# Reshaping a nanobody against a *Pseudomonas* cupin

A glutamate on a β-strand, sharing its surroundings with histidines and nonpolar side chains, is the landmark of this site on a cupin domain-containing protein from *Pseudomonas*.

Target sequence: ILQEKPTQIVYKANELIDISDGAVTMKLVGRAHPSRAIAFLNEIYPPGADTGEEMLTHEGEETGILVEGRLELVVGMETFILEAGDSYYFESTKPHRFRNPFDAPARLISAATPANF

Starting nanobody (VHH): QVQLVEYGGGSVQAGGYLRLSCVASGSTIIKRFVGWYRQAPGKERELVASINSRGNTYYADSVKGRFTISRDNAKNTVYLQMNSLKPEDTAVYYCAALPRPRWAPPYWGQGTQVTVSS

Co-folded model of the target and the binder:
């Protein structure tokens, strides 16, 4: 079996690629290349940050665990408030949106397939 | 329709320089996340430099200090200045733009060949 050779297994916090968009900080684990199966991210939502006005929809599945703060998640027509320790799983083709309407930062560790970058 | 087109590839001797351009049409997508990738024959495509919507940059260790990424929003263009080129930099260079990092697939250019002879 031909094996691709990532030269690095462990990534230090300052080695994550910063793919932040708008107010949401997003740091990507690993080298960004199109052959990865998993996008794995360290995300920070400051107070008031969101994923945008439009609901997200895309191929794949996504899951995450909120490790700090509180975060609003809308999937389809349902609204959820995640608290630290809560996790989610859904098919990404369902319309979805994340928002921090609260007054403290939220930190989300998330994974999605397929990896797009 | 969104298109990305790379310019500026070519042949150069080791120690030389080239400047690549990634010109977008049909969108202002280069204002978000844009990366320059390269792929040598038989090798995995690798990210060599990127710039995000906040202007923060990333460089692979193999090019740090020699390559500089920059963006000109007025020209809808992202550049890669490549200095002190080495034969190991020989590859097809692609630009990619992410309309929504994490949540949408990238648009890719067709690639431009860079060849560095010793």
């Amino acid at each position: 079996i031909l094996q691709e050779k990532p030269t690095q297994i462990v990534y230090k916090a300052n080695e994550l690629i910063d793919i932040s968009d708008g107010a949401v900080t997003m740091k990507l684990v690993g080298r960004a290349h199109p052959s990865r199966a998993i996008a794995f991210l360290n995300e920070i939502y400051p107070p008031g940050a969101d994923t945008g006005e439009e609901m997200l929809t895309h191929e794949g599945e996504e899951t995450g665990i909120l490790v700090e703060g509180r975060l609003e998640l809308v999937v389809g027509m349902e609204t959820f408030i995640l608290e630290a320790g809560d996790s989610y799983y859904f098919e990404s083709t369902k319309p979805h949106r994340f928002r921090n309407p609260f007054d403290a930062p939220a930190r989300l560790i998330s994974a999605a397939t397929p990896a797009n970058f | 329709q969104v298109q990305l087109v790379e310019y500026g590839g070519g042949s150069v001797q080791a120690g030389g320089y080239l400047r690549l351009s990634c010109v977008a049409s049909g969108s202002t997508i280069i204002k978000r996340f844009v990366g320059w990738y390269r792929q040598a024959p038989g090798k995995e495509r690798e990210l060599v430099a990127s710039i995000n919507s906040r202007g923060n940059t990333y460089y692979a260790d193999s090019v740090k200090g020699r390559f500089t990424i920059s963006r000109d929003n007025a020209k809808n263009t992202v550049y890669l200045q490549m200095n002190s080129l080495k034969p190991e930099d020989t590859a097809v260079y692609y630009c990619a733009a992410l309309p929504r990092p994490r949540w949408a697939p990238p648009y890719w250019g067709q690639g431009t060949q860079v060849t560095v002879s010793s």

All structures and effects on binding were computational predictions, not measurements. Numbering runs sequentially along each chain, not by an antibody scheme. Each variant was compared with the parent sequence, the best design up to that point, and every substitution was in the nanobody.

## 1. Position 104

Serine in place of Ala104 was expected to make little difference, and the parent sequence stayed. Either small CDR3 side chain only grazed target Asn116. New contacts from nanobody Tyr58 and Asp61 to target Arg31 brought no evident benefit.

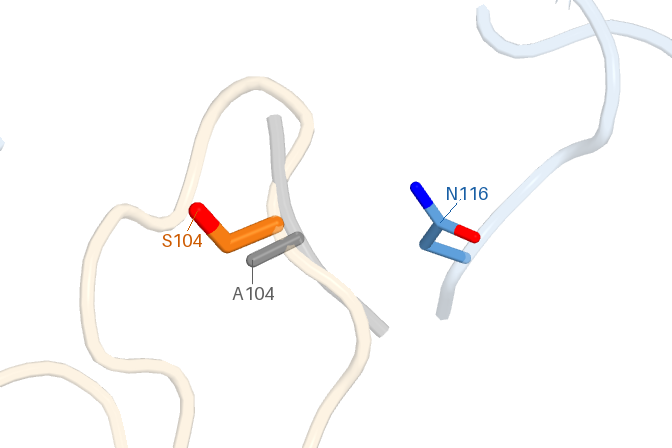
Serine in place of Ala104 near target Asn116, with the old side chain gray, the new one orange and the target blue. Only one of the repeated predictions is pictured each time, with dashes for its possible hydrogen bonds; the description keeps to bonds found in a majority of the models.

## 2. Positions 58 and 106

Asparagine in place of Tyr58, with alanine in place of Pro106, was expected to help, and this became the parent sequence. In CDR2, the tyrosine had rested against target Ile17. Asparagine kept that contact and added hydrogen bonds to the backbone of target Leu16 and Asp18, a natural use for an amide beside an exposed loop. Nanobody Phe33 and Leu47 also met Ile17, while position 106 in CDR3 remained peripheral. Neither substitution could be credited alone.

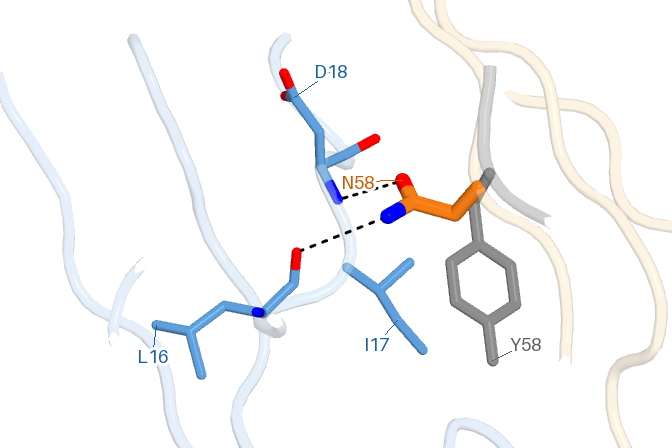
Asparagine in place of Tyr58, beside target Leu16, Ile17 and Asp18.

## 3. Position 104

With leucine in place of Ala104, predicted binding was essentially unchanged, and alanine stayed. Leucine leaned on target His58, which alanine had only brushed. However, nanobody Trp103 lost contact with target Ala39 and Leu41, perhaps offsetting the gain.

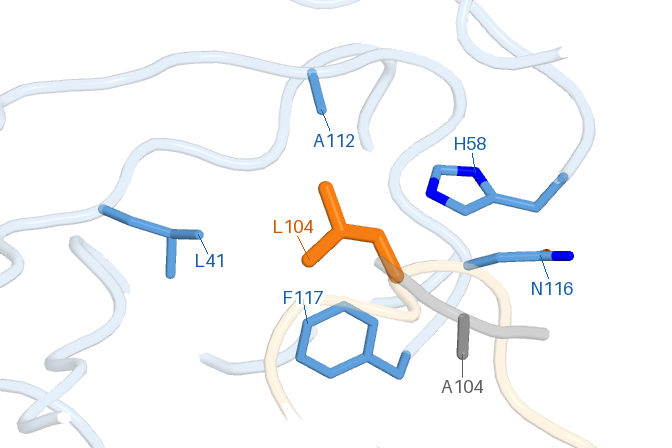
Leucine in place of Ala104, with target Leu41, His58, Ala112, Asn116 and Phe117.

## 4. Position 53

Histidine in place of Ser53 was expected to be neutral and was not kept. This CDR2 serine hydrogen-bonded to the backbone of target Ser20 and Gly22. Histidine retained the Gly22 bond and exchanged Ser20 for packing and hydrogen bonding with target Asp21, apparently an even trade.

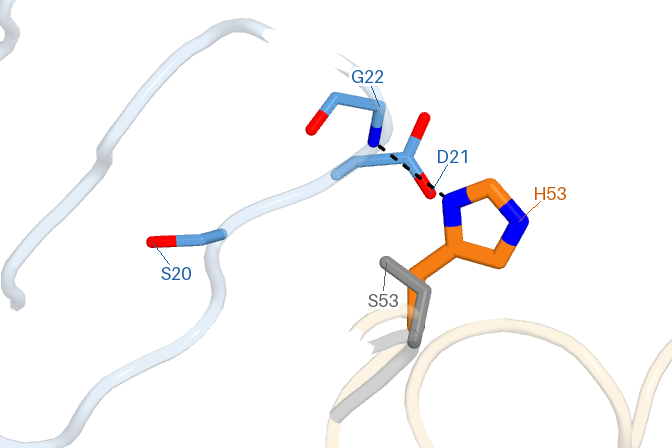
Histidine in place of Ser53, beside target Ser20, Asp21 and Gly22.

## 5. Position 32

Tyrosine in place of Arg32 was expected to hurt, so arginine remained. The CDR1 arginine formed a salt bridge with target Asp21, whereas the uncharged ring found no lasting partner. Nanobody Asn58 also lost its bond to the target's Asp18 backbone. Charge pairing probably mattered here.

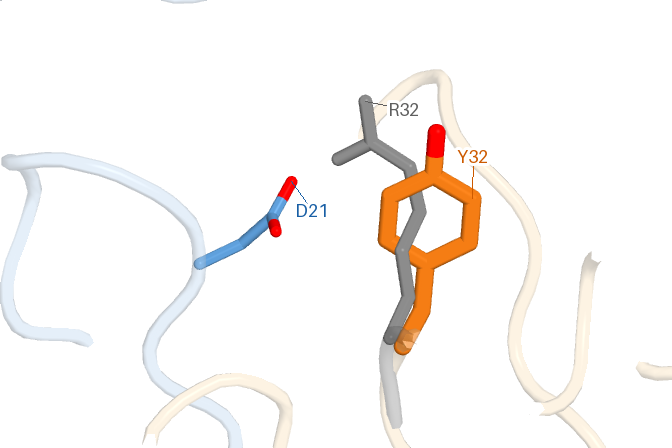
Tyrosine in place of Arg32, near target Asp21.

## 6. Positions 56 and 106

Phenylalanine in place of Asn56, plus glycine in place of Ala106, was expected to hurt badly and was discarded. The CDR2 asparagine had hydrogen-bonded to target Asp18, which phenylalanine cannot do. Nanobody Ser53, Arg54 and Asn58 also lost bonds to the target backbone. Glycine, like alanine, hardly reached target Asn116. Disruption of CDR2 seemed the likelier cause, though the substitutions were not separated.

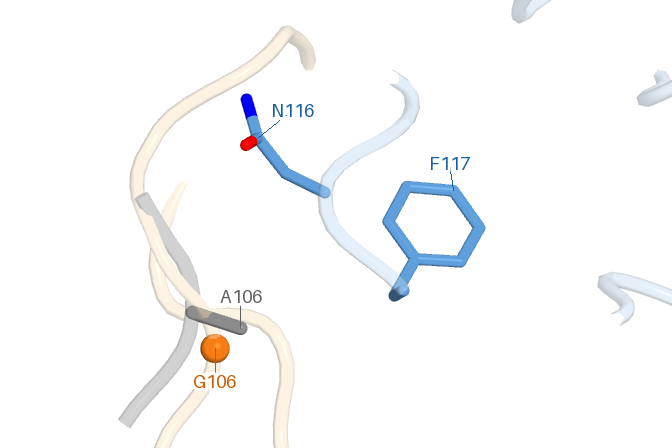
Glycine in place of Ala106, near target Asn116 and Phe117.

## 7. Position 54

The variant with threonine in place of Arg54 was expected to bind less well and was dropped. The CDR2 arginine lay against target Ser20 and hydrogen-bonded to Thr25 and the backbone of Gly22, Ala23 and Val24. Threonine merely skimmed Gly22, presumably lacking the reach and the hydrogen-bond donors to span this turn.

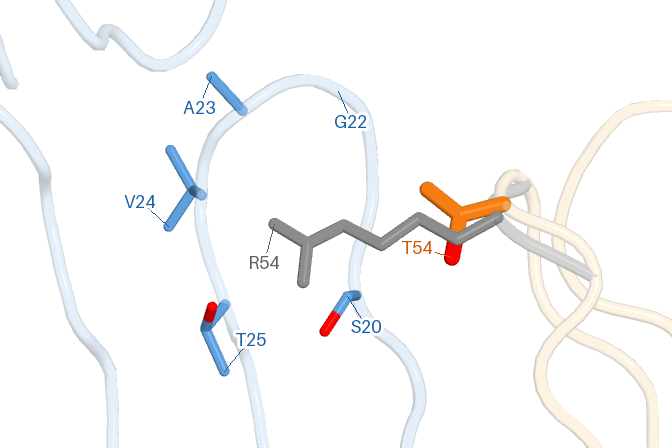
Threonine in place of Arg54, beside target Ser20 and Gly22 through Thr25.

## 8. Position 102

Tyrosine in place of Arg102 was expected to hurt severely, leaving the parent sequence in place. This CDR3 arginine made salt bridges with target Glu43 and the landmark Glu62, hydrogen-bonded to Tyr88 and Ser110, and packed against Met26, Leu56 and Phe98. Tyrosine touched target Met26, Leu41 and Phe117 and made a backbone-mediated bond to Asn116, but paired with neither glutamate. Nonpolar contact apparently could not replace positive charge in this acidic pocket.

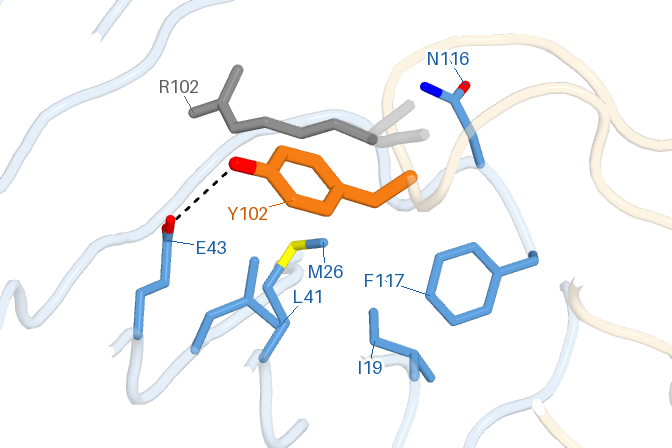
Tyrosine in place of Arg102, with the old binder overlaid on the new pose and target Ile19, Met26, Leu41, Glu43, Asn116 and Phe117.

## 9. Positions 32 and 54

A large loss was predicted for glutamine in place of Arg32 together with isoleucine in place of Arg54, and neither was kept. Glutamine gave up the salt bridge to target Asp21, and isoleucine only grazed Gly22 in the turn that arginine had held. Nanobody Arg100 took up pairing with Asp21 without rescuing the design. The result fitted the earlier losses at each position.

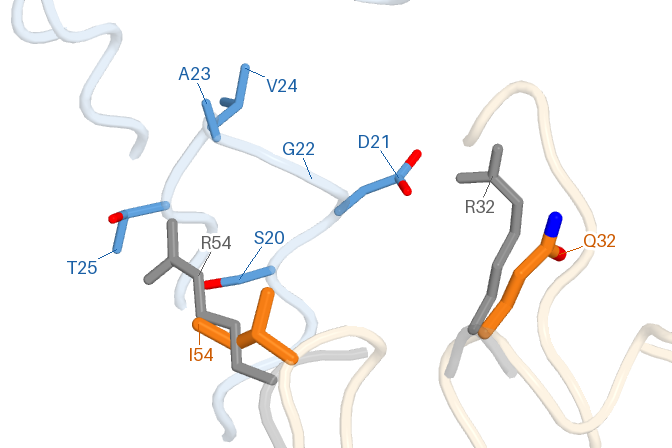
Isoleucine in place of Arg54 and glutamine in place of Arg32, beside target Ser20 through Thr25.

## 10. Position 58

Lysine in place of Asn58 was expected to hurt, and asparagine stayed. Lysine bonded to the backbone of target Asn14, abandoning Leu16, Ile17 and Asp18. Nanobody Asn52 also lost packing against target Asp18 and Ile19. The long, flexible side chain probably held CDR2 less snugly on this loop.

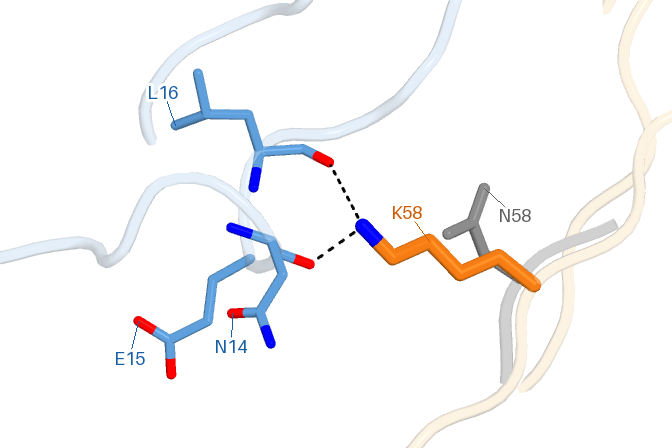
Lysine in place of Asn58, with the old binder overlaid on the new pose and target Asn14, Glu15 and Leu16.

## 11. Position 52

Histidine in place of Asn52 was expected to hurt greatly and was set aside. The CDR2 asparagine hydrogen-bonded to both the side chain and backbone of target Asp18 and nestled against Ile19. The variant could not be placed reliably on the target, so crowding by the ring was only a possible explanation.

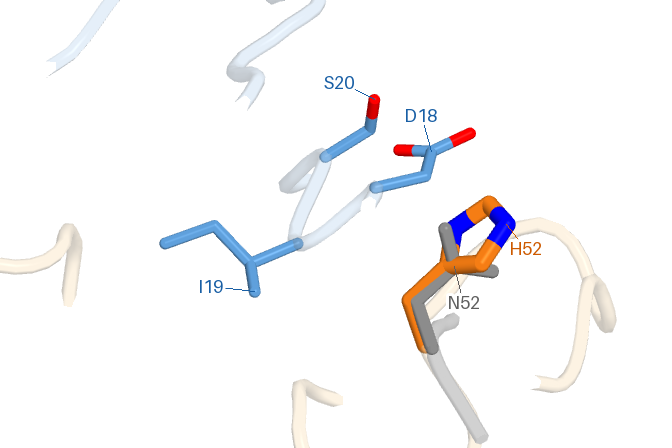
Histidine in place of Asn52, with target Asp18, Ile19 and Ser20.

## 12. Position 98

Predicted binding fell sharply with glycine in place of Leu98, so leucine remained. It had packed against target Phe117 from the base of CDR3. No trustworthy binding arrangement emerged for the variant. Glycine may have both removed a hydrophobic support and loosened the loop.

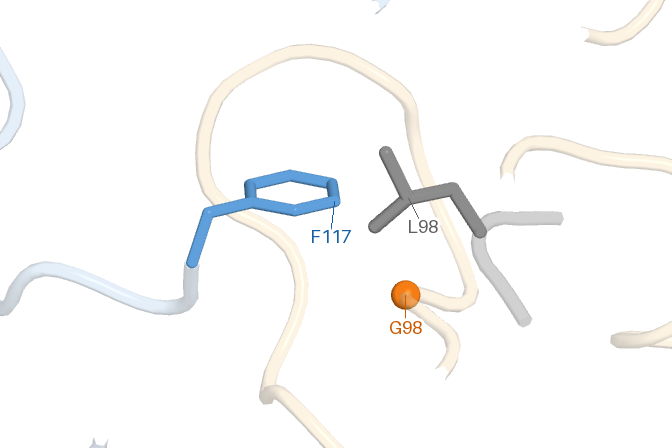
Glycine in place of Leu98, with target Phe117.

## 13. Positions 100 and 105

Asparagine in place of both Arg100 and Pro105 was expected to have little net effect, and the parent sequence stood. In CDR3, Asn100 still touched target Leu56 but lost arginine's salt bridge to Glu54 and bond to the Met55 backbone. Asn105 gave up proline's contact with target His58, and nanobody Arg102 lost its bond to target Ser110. These losses appeared tolerable, although opposing effects could have cancelled.

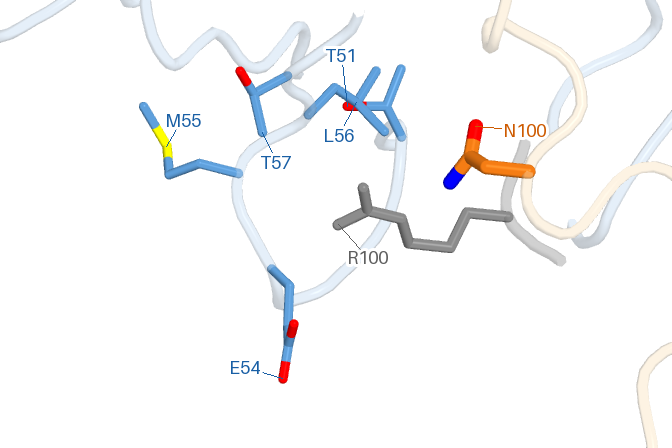
Asparagine in place of Arg100, with target Thr51 and Glu54 through Thr57.

## 14. Position 52

Arginine in place of Asn52 was expected to hurt heavily and was rejected. Although arginine could in principle pair with target Asp18, the modelled complex was too uncertain to interpret. As with histidine, the result suggested that the space against target Asp18 and Ile19 suited a compact amide.

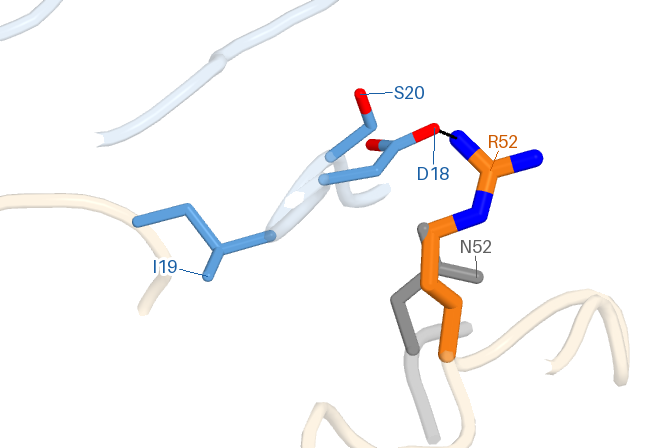
Arginine in place of Asn52, with target Asp18, Ile19 and Ser20.

## 15. Position 100

Glutamine in place of Arg100 was expected to help and entered the parent sequence. Like asparagine earlier, it kept contact with target Leu56 while surrendering Glu54 and Met55. This time nanobody Pro105 was present and gained packing against target Asn116, while Ala104 settled onto target His58. CDR3 may have seated better, but glutamine's own contacts did not explain the gain.

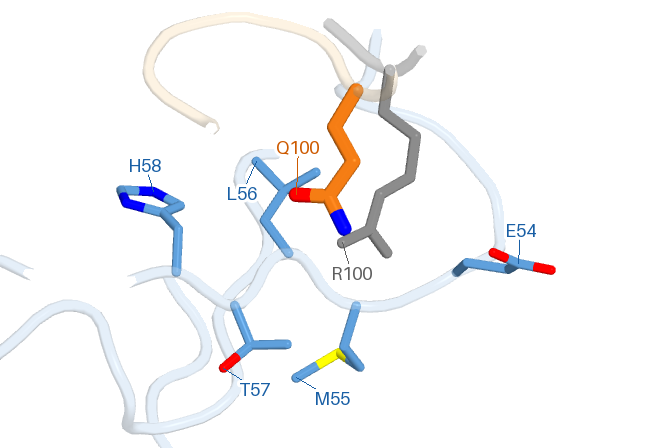
Glutamine in place of Arg100, beside target Glu54 through His58.

## 16. Position 103

Phenylalanine in place of Trp103 was also expected to help and was carried forward. The smaller CDR3 ring let go of target Phe40 and His58 but still packed against Ala39, Leu41, Glu62, Ser110, Ala111 and Ala112, and the backbone still bonded to Asn116. Nanobody Pro101 gained contact with target Met26, and Pro105 with target His58. Less bulk plausibly let the loop fit these strands more closely.

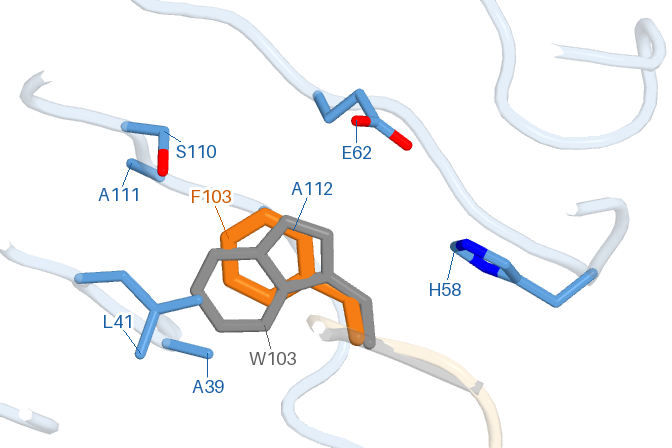
Phenylalanine in place of Trp103, among target Ala39, Leu41, His58, Glu62 and Ser110 through Ala112.

## 17. Positions 102 and 103

Isoleucine in place of Arg102, combined with tyrosine in place of Phe103, was expected to hurt badly and was not adopted. Isoleucine touched target Ile19, Leu41 and Phe117 but left Glu43 and Glu62 without their salt bridges. Tyrosine packed only against target His58 and Ala112. The earlier loss of Arg102 made the missing charge a likely cause, leaving the share due to Tyr103 unknown.

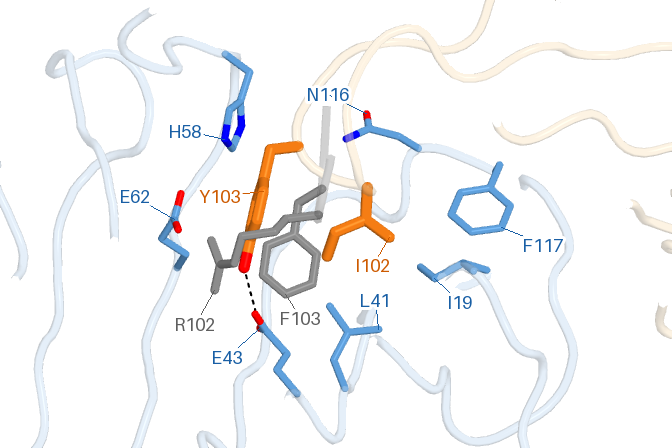
Isoleucine in place of Arg102 and tyrosine in place of Phe103, with target Ile19, Leu41, Glu43, His58, Glu62, Asn116 and Phe117.

## What the predictions favored

The best design carried Asn58, Gln100, Phe103 and Ala106. It had a confidently modelled interface and was expected to bind far better than the starting nanobody.

Final sequence: QVQLVEYGGGSVQAGGYLRLSCVASGSTIIKRFVGWYRQAPGKERELVASINSRGNTNYADSVKGRFTISRDNAKNTVYLQMNSLKPEDTAVYYCAALPQPRFAPAYWGQGTQVTVSS

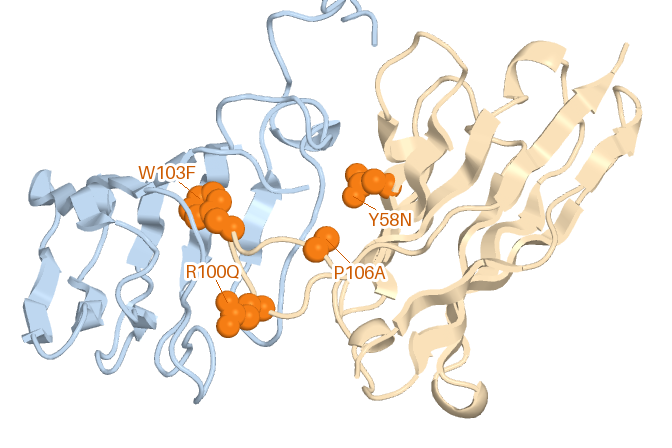
The final complex, with the target pale blue, the nanobody pale orange and side chains differing from the start as orange spheres.

In CDR3, the predictions favored arginine at 102 for target Glu43 and Glu62, phenylalanine at 103 for the strand surface around target Leu41, and leucine at 98 against target Phe117. Neutral glutamine was preferred to arginine at 100, while position 104 tolerated serine and leucine.

Along the target's Leu16 to Thr25 stretch, they favored compact amides at nanobody positions 52, 56 and 58, arginine at 32 for Asp21, and arginine at 54 for the turn's backbone. Position 53 accepted serine or histidine.

The changes to avoid, by these predictions, were replacing the arginines at 32, 54 or 102, enlarging the CDR2 asparagines, and stripping the side chain from position 98.